# A nanobody against LSm1, edit by edit

A glutamate sits on a helix near the N terminus of the U6 snRNA-associated Sm-like protein LSm1. The site considered here runs from that helix across strands rich in isoleucine and valine to an acidic tail.

The target sequence: MSFSNASLCDEVDKKLIVVLRDGKKFIGVMRTFDQFANIILQDTVERIYVGNCYSDKYLGVFFIRGDNVVILGEIVCLEYESIG

The starting nanobody: QVQLVESGGGSVQAGGSLRLSCAASGQTSLIVRIGWFRQAPGKEREGVAALLPLLPDTYYADSVKGRFTVSLDNAKNTVYLQMNSLKPEDTALYYCAARTAYDLARGRRTGGGYWGQGTQVTVSA

Computed backbone of the complex, before any changes:
């Protein structure tokens, strides 16, 4: 089993930033993943940058292929860091 | 791994200002969130301000909005918390905290949370 994503279990139900190979950035709550790091995000937005500004495009439940993911990390907001 | 060292704490009278520094070293390019938490005696640790370098974005607790500013000096890998209009209620031990990303392109599982040792801020009436 080439399960390089064993630590992703710890990120289930957490709000993440996901950066893709094409530079797109997604923010959402990861609900599940598989052995290929394909992931399902909930309450997902894509942050789209134009000049010095950005806008968020709401996507809802969103599937991301694992082979497109470069960086994945938890971006817990201030009120969620007290548990830990 | 990331190491965080806070400095800049001290005593000041109400209305005064302090600037805290947090020097980050190690795998700093993987930091997805770095910021400040505080804990007053007898209270739970609470978030104060955070910077999200990959977005980028900043967040502030309601109690400090307009008075505190978080910023990053990329050249020095140092995060600052500028604290203005300080109140006795701001008295606390202030911690720098960071979370790192998983670098899936390199097959690394480097995610995690890191905390500094804390720096004391005391605001007298």
């Amino acid at each position: 089993m080439s399960f390089s994503n064993a630590s992703l279990c710890d990120e289930v139900d957490k709000k993440l930033i996901v950066v893709l190979r094409d530079g797109k950035k997604f923010i959402g709550v990861m609900r599940t993943f598989d052995q290929f790091a394909n992931i399902i995000l909930q309450d997902t937005v894509e942050r789209i940058y134009v000049g010095n500004c950005y806008s968020d495009k709401y996507l809802g439940v969103f599937f991301i292929r694992g082979d497109n993911v470069v960086i994945l990390g938890e971006i817990v907001c201030l009120e969620y860091e007290s548990i830990g | 791994q990331v190491q965080l060292v806070e400095s800049g704490g001290g005593s000041v009278q109400a209305g005064g200002s302090l600037r805290l520094s947090c020097a980050a070293s190690g795998q700093t390019s993987l930091i997805v969130r770095i910021g400040w938490f505080r804990q007053a005696p007898g209270k739970e640790r609470e978030g104060v301000a955070a910077l999200l370098p990959l977005l980028p974005d900043t967040y502030y607790a309601d109690s400090v909005k307009g008075r505190f500013t978080v910023s990053l000096d990329n050249a020095k890998n140092t995060v600052y918390l500028q604290m203005n209009s300080l109140k006795p209620e701001d008295t606390a031990l202030y911690y720098c905290a960071a979370r790192t990303a998983y670098d899936l392109a390199r097959g690394r599982r480097t995610g995690g949370g890191y905390w500094g040792q804390g720096t004391q801020v005391t605001v007298s009436a």

Both chains are numbered sequentially, without an antibody numbering scheme. All structures and effects on binding are computed, not measured. Each mutant is built on the best design so far, the baseline, and compared with it.

## V32I

Binder V32, in CDR1, grazes target I17, G73 and E74. With V32I, predicted affinity holds steady, and the baseline stays. Isoleucine rests more fully on I17 and G73, but binder R99 loses its salt bridge to target E74, perhaps cancelling the benefit.

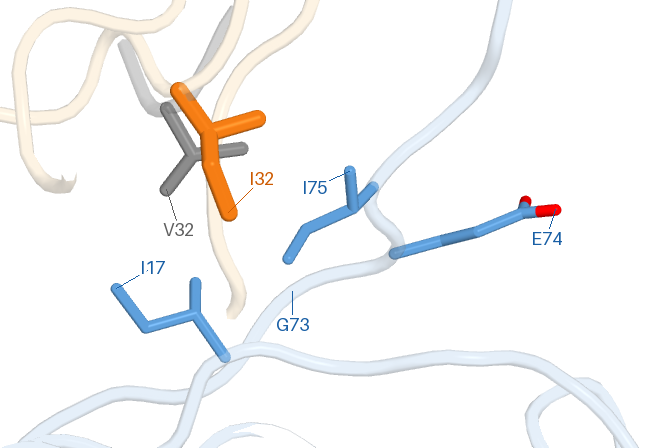
V32I near target I17, G73 and E74, with the old side chain gray, the new one orange and target residues blue. Throughout, dashed lines are the polar contacts of just the one model drawn; some don't hold up in repeat predictions, and the text doesn't count them.

## L55S

In CDR2, binder L55 lies against target I17 and I27 and hydrogen-bonds through backbone to target Y49. If L55S were made, binding would be expected to suffer badly. No reliable pose emerges, plausibly because small, polar serine cannot cover the two isoleucines.

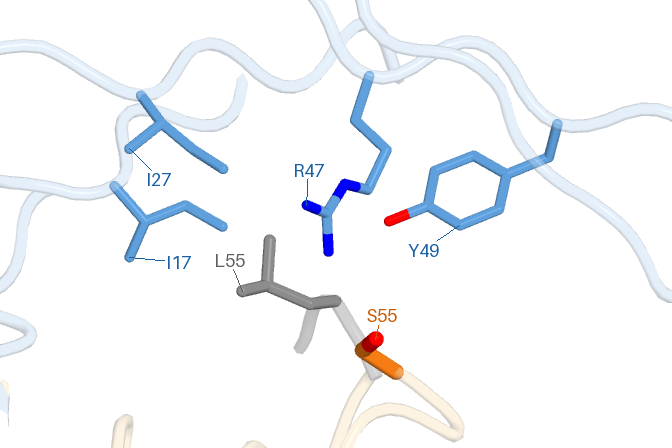
L55S, laid onto the baseline's pose, near target I17, I27 and Y49.

## Y102R

Binder Y102, in CDR3, touches target S7, E11 and L72, hydrogen-bonds to E11 and pairs its backbone with L72. Computationally, the Y102R mutant binds far less well than the baseline. Its placement is uncertain. Arginine could complement E11, but probably cannot replace a flat ring between helix and strand.

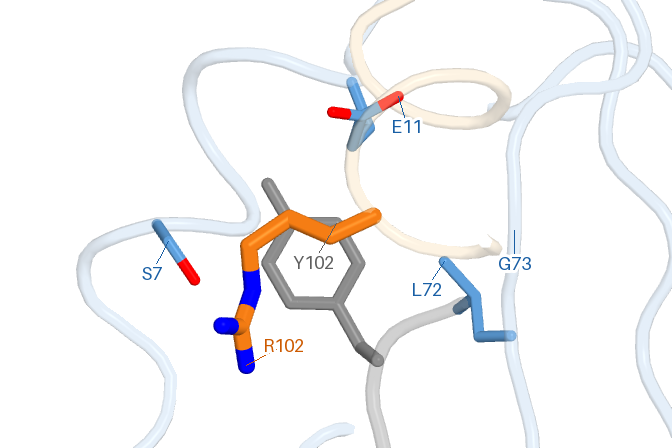
Y102R, superimposed on the baseline's pose, near target S7, E11 and L72.

## G111R

Binder G111, in CDR3, makes no lasting target contact. Through G111R, predicted affinity rises sharply, and this mutant becomes the baseline. The arginine forms a salt bridge with target E11, while binder R99 gains one with target E81. These pairings apparently outweigh the positive charge of nearby target K14.

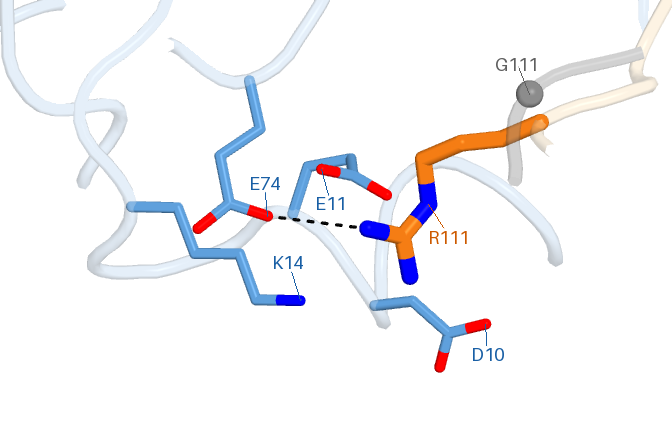
G111R near target D10, E11, K14 and E74.

## G113V

Binder G113, further along CDR3, brushes target E81. If G113V were made, modelled binding would probably be little changed, so the baseline stays. Valine finds no steady partner, suggesting that its bulk is tolerated but unused.

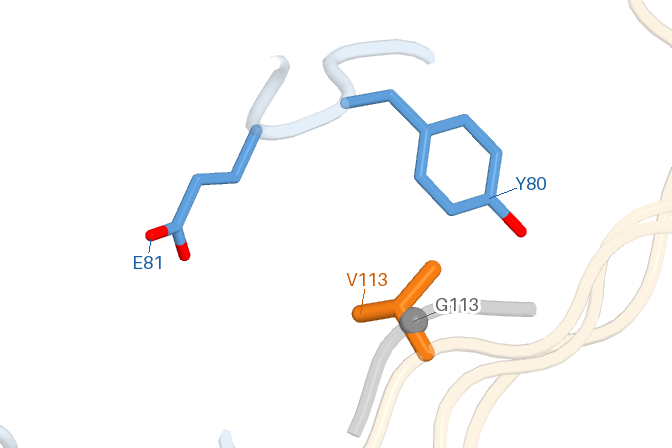
G113V near target Y80 and E81.

## L55W

Binder L55 covers target I17 and I27. In the computation, the L55W mutant compares very unfavorably with the baseline. It has no dependable pose. Tryptophan is hydrophobic but much larger, so taken with serine it suggests that this patch selects for fit.

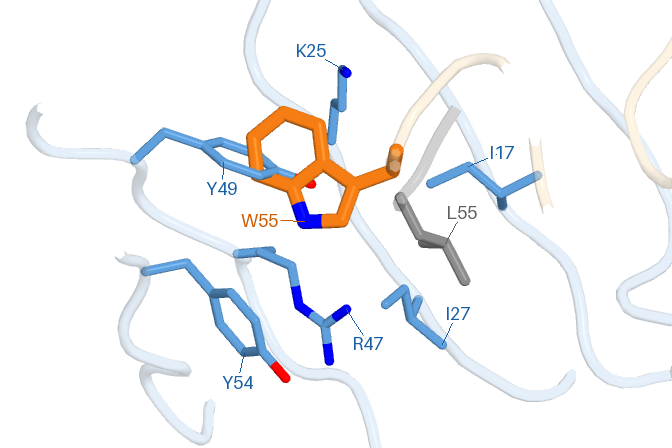
L55W, laid onto the baseline's pose, near target I17, I27, R47 and Y49.

## L55F/R109L

Binder L55 sits on the same isoleucines, while R109, in CDR3, lies against target F3 and S4. With L55F/R109L, predicted affinity falls steeply. The complex cannot be placed with confidence. An oversized ring at 55 would echo the tryptophan result, but either edit could be responsible.

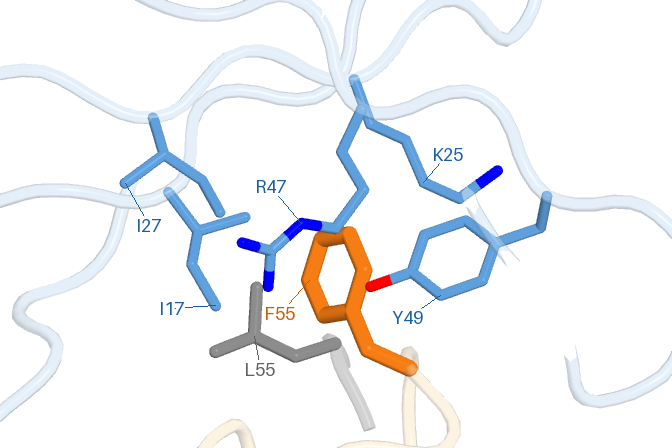
The L55F edit near target I17, I27 and Y49.

## R99A/R109W

Binder R99, in CDR3, forms salt bridges with target E74 and E81 and touches V76; binder R109 meets target F3 and S4. If R99A/R109W were made, predicted binding would be severely compromised. No convincing pose remains. Alanine cannot pair with the glutamates, a plausible cost, though tryptophan's share is unknown.

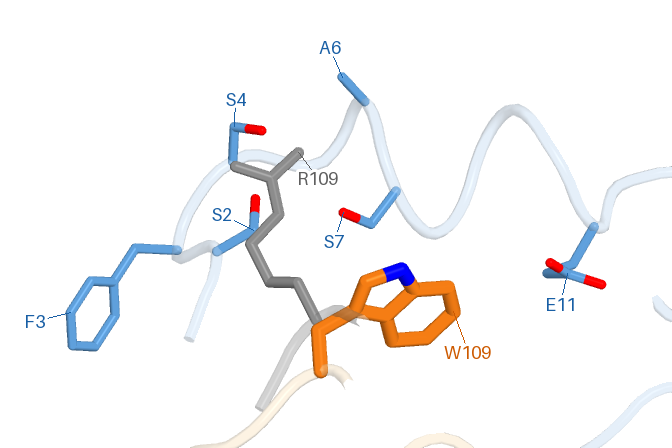
The R109W edit near target F3, S4 and S7.

## L54D

Binder L54, in CDR2, rests on target I17 and makes a backbone hydrogen bond to target K25. Computationally, the L54D mutant binds much more weakly than the baseline. Its pose is unresolved. Despite the nearby lysine, a carboxylate is probably costly to strip of water against an isoleucine.

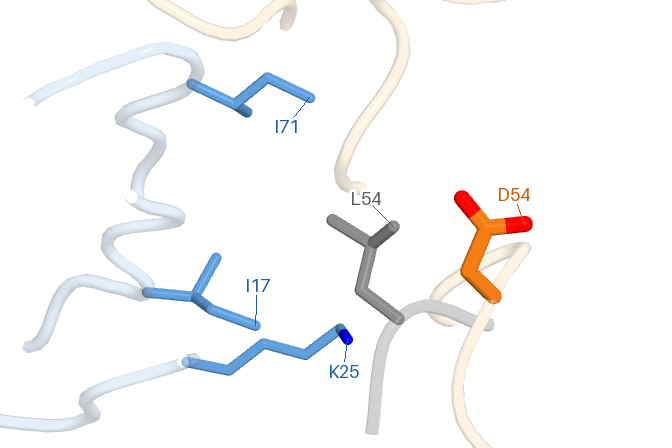
L54D near target I17, K25 and I71.

## R109Y

Binder R109 still contacts target F3 and S4. Through R109Y, predicted affinity rises, and the edit is carried forward. Tyrosine only skims target S2, so the contacts do not explain the gain. Arginine is evidently dispensable here, which cautions against blaming its loss for the earlier paired results.

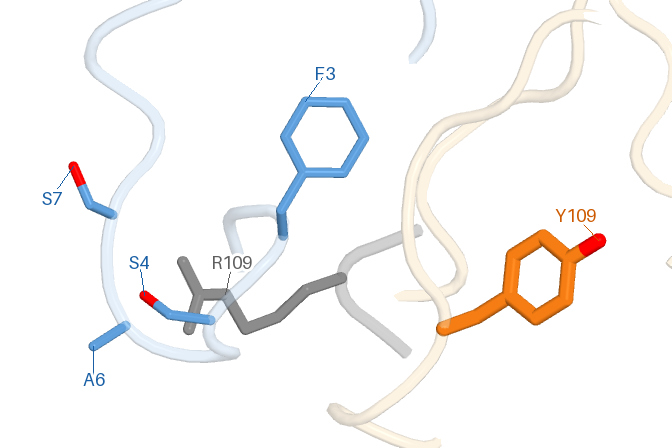
R109Y near target F3, S4, A6 and S7.

## Y59F/Y102N

Binder Y59, in CDR2, leans on target C77 and L78, while binder Y102 contacts target L8, E11 and L72. If Y59F/Y102N were made, binding would be expected to weaken greatly. No trustworthy pose results. Losing the ring at 102 would fit the arginine result, but the missing hydroxyl at 59 may also matter.

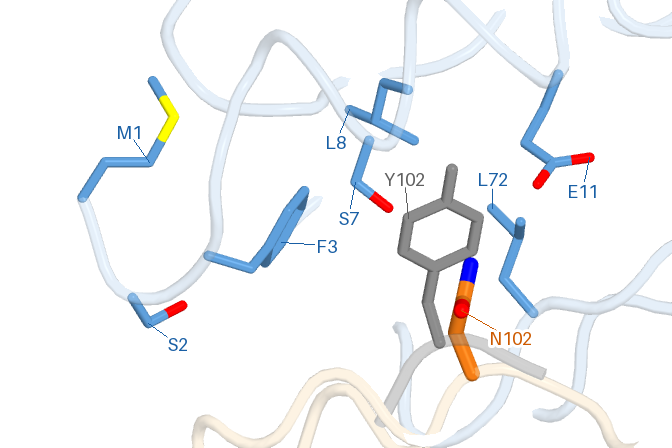
The Y102N edit near target S7, L8, E11 and L72.

## L104R

Binder L104, in CDR3, touches target M1 and V69 and pairs its backbone with V70. In the model, the L104R mutant binds less well than the baseline. Arginine keeps the backbone bond and reaches target D67, but approaches the like charge of target R21. Binder A105 also loses its hold on V70, so repulsion and disturbed strand pairing may both contribute.

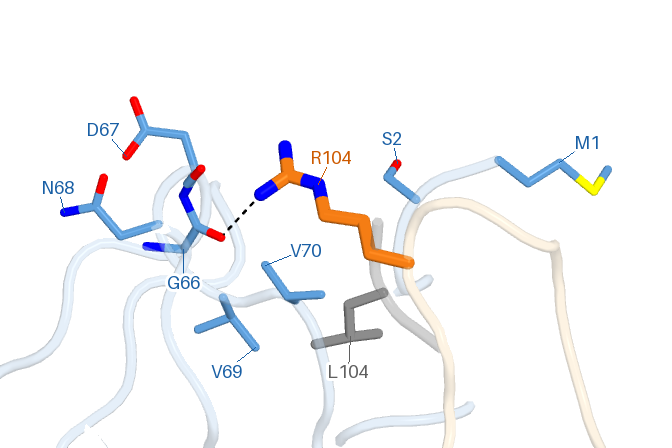
L104R near target D67, V69 and V70.

## L52E/G107S

Binder L52, in CDR2, lightly touches target I75 and V76; G107, in CDR3, has no steady partner. With L52E/G107S, predicted affinity drops sharply. Glutamate lies against I75, serine grazes target S2, and binder L55 leaves target I17. A charge on a hydrophobic surface could be the cause, as could restricting a flexible glycine.

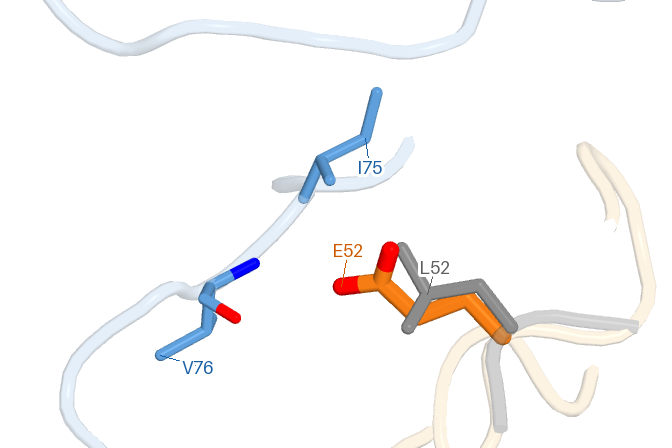
The L52E edit near target I75 and V76.

## L55I/A98L

Binder L55 now contacts target I17, I27 and I75, while A98, in CDR3, has no stable target contact. If L55I/A98L were made, modelled binding would be greatly impaired. Isoleucine touches target R47 and I75 but leaves I17 and I27, and L98 finds no partner. Branching near the backbone may spoil the fit at 55, though A98L could act indirectly.

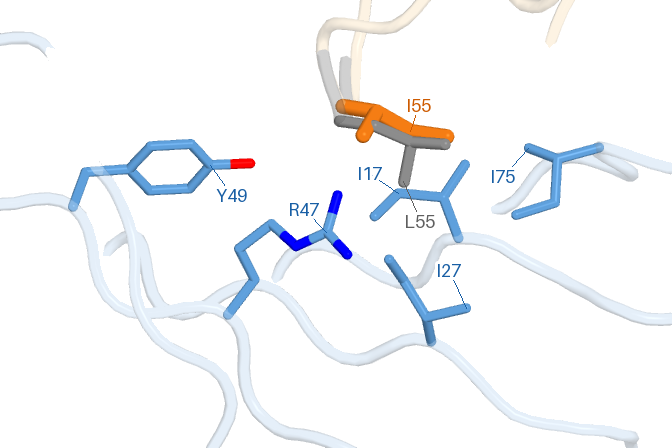
The L55I edit near target I17, I27, R47 and I75.

## G112D/G113V

In CDR3, binder G112 has no regular contact and G113 grazes target I83. Computationally, the G112D/G113V mutant binds better than the baseline and replaces it. Aspartate finds no partner and valine just reaches target E81, but binder Y109 settles onto target S7 and L8. Replacing the glycines may steady the loop. G113V alone was neutral on an earlier baseline, which points to G112D or the combination.

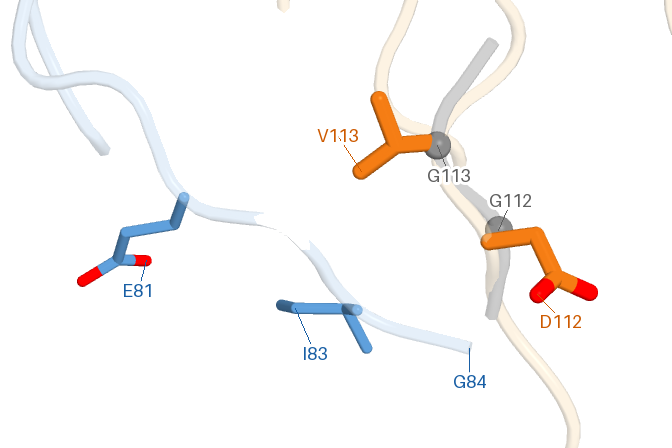
G112D/G113V near target E81, I83 and G84.

## A105G/Y109F

Binder A105, in CDR3, touches target V70 and pairs with its backbone; binder Y109 lies on target S7, L8 and A37. Through A105G/Y109F, predicted affinity barely moves, and the baseline stays. Glycine keeps the V70 bond, and phenylalanine keeps L8 and a backbone bond to S7. The deleted methyl and hydroxyl seem to contribute little, unless their effects cancel.

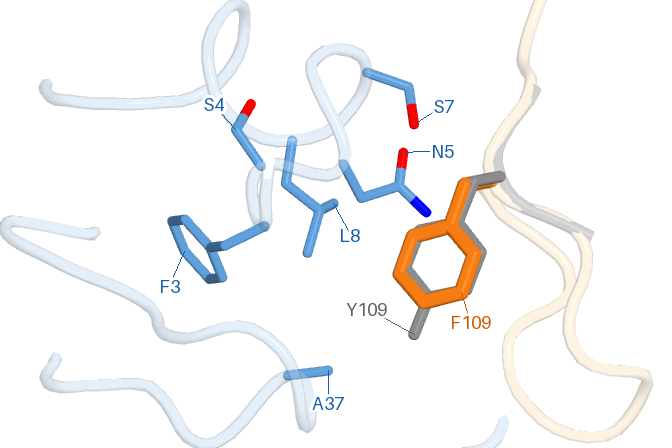
The Y109F edit near target S7, L8 and A37.

## R33F

Binder R33, in CDR1, rests on target V76 and hydrogen-bonds to the backbone of C77 and E79. If R33F were made, predicted binding would be heavily compromised. Phenylalanine touches target V76 and I83 but cannot donate those bonds, and binder R99 loses its salt bridge to target E81. Added hydrophobic contact seems a poor substitute for this polar network.

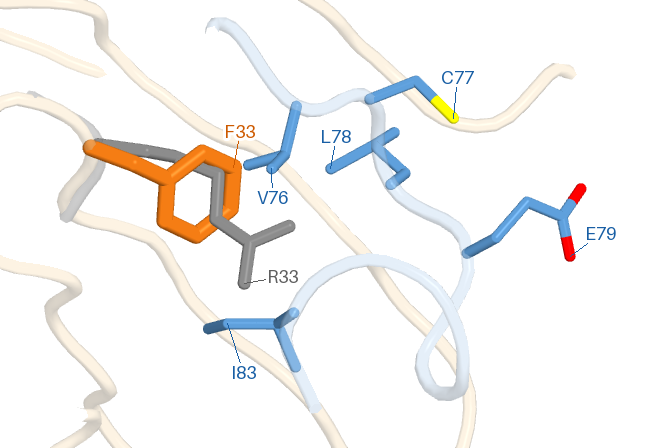
R33F near target V76, C77, E79 and I83.

## R111Y

Binder R111 forms a salt bridge with target E11, close to K14. By computation, the R111Y mutant binds far more weakly than the baseline. Tyrosine hydrogen-bonds to E11 but carries no charge, and several contacts elsewhere lapse. With the glycine comparison, this suggests that the ion pair matters more than simply filling the space.

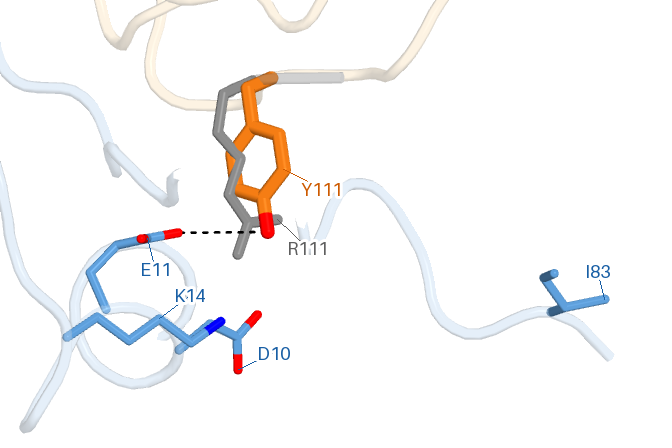
R111Y near target D10, E11 and K14.

## S29G

Binder S29, in CDR1, makes slight contact with target I71. With S29G, predicted affinity stays level, and the baseline is unchanged. Glycine brushes I71 too, so the serine side chain probably adds little.

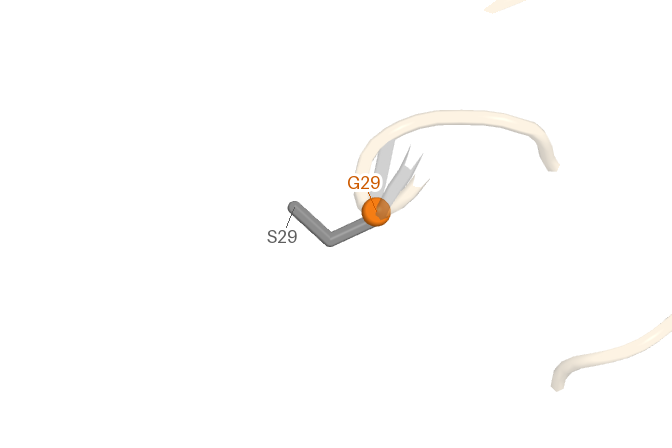
S29G, with no target residue close enough to be drawn.

## What LSm1 asks of a binder

The best design carries R109Y/G111R/G112D/G113V. It has a confidently modelled interface and is predicted to bind far better than the start.

The final sequence: QVQLVESGGGSVQAGGSLRLSCAASGQTSLIVRIGWFRQAPGKEREGVAALLPLLPDTYYADSVKGRFTVSLDNAKNTVYLQMNSLKPEDTALYYCAARTAYDLARGRYTRDVYWGQGTQVTVSA

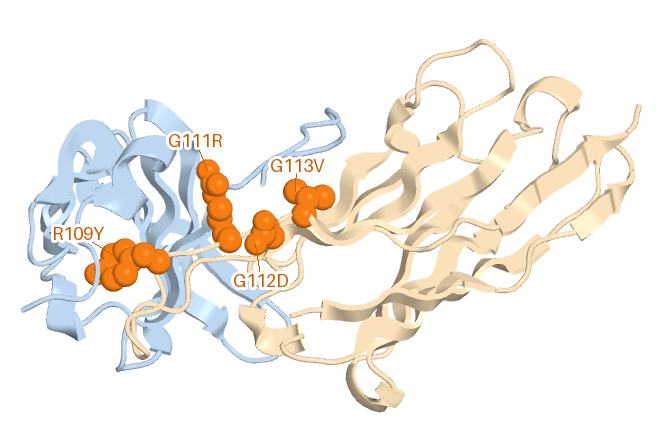
The final complex, with the target pale blue, the binder pale orange and the side chains that differ from the start as orange spheres.

The predictions favor arginine at binder 111, paired with target E11, and at 33, bonding to the backbone of target C77 and E79. Binder R99, between target E74 and E81, also looks worth keeping, although it was never changed alone.

On the hydrophobic strands, they favor leucine at binder 54 and 55, over target I17 and I27, and at 104, beside target V69. Binder 102 suits tyrosine, which touches target L72 while hydrogen-bonding to E11, and binder 104 and 105 pair through backbone with target V70. Near the helix, tyrosine or probably phenylalanine serves at binder 109, with D112 and V113 possibly shaping its loop.

The modelled results argue against charge at binder 54 or 104, a much smaller or larger residue at 55, loss of the ring at 102, and aromatic replacements for the arginines at 33 and 111.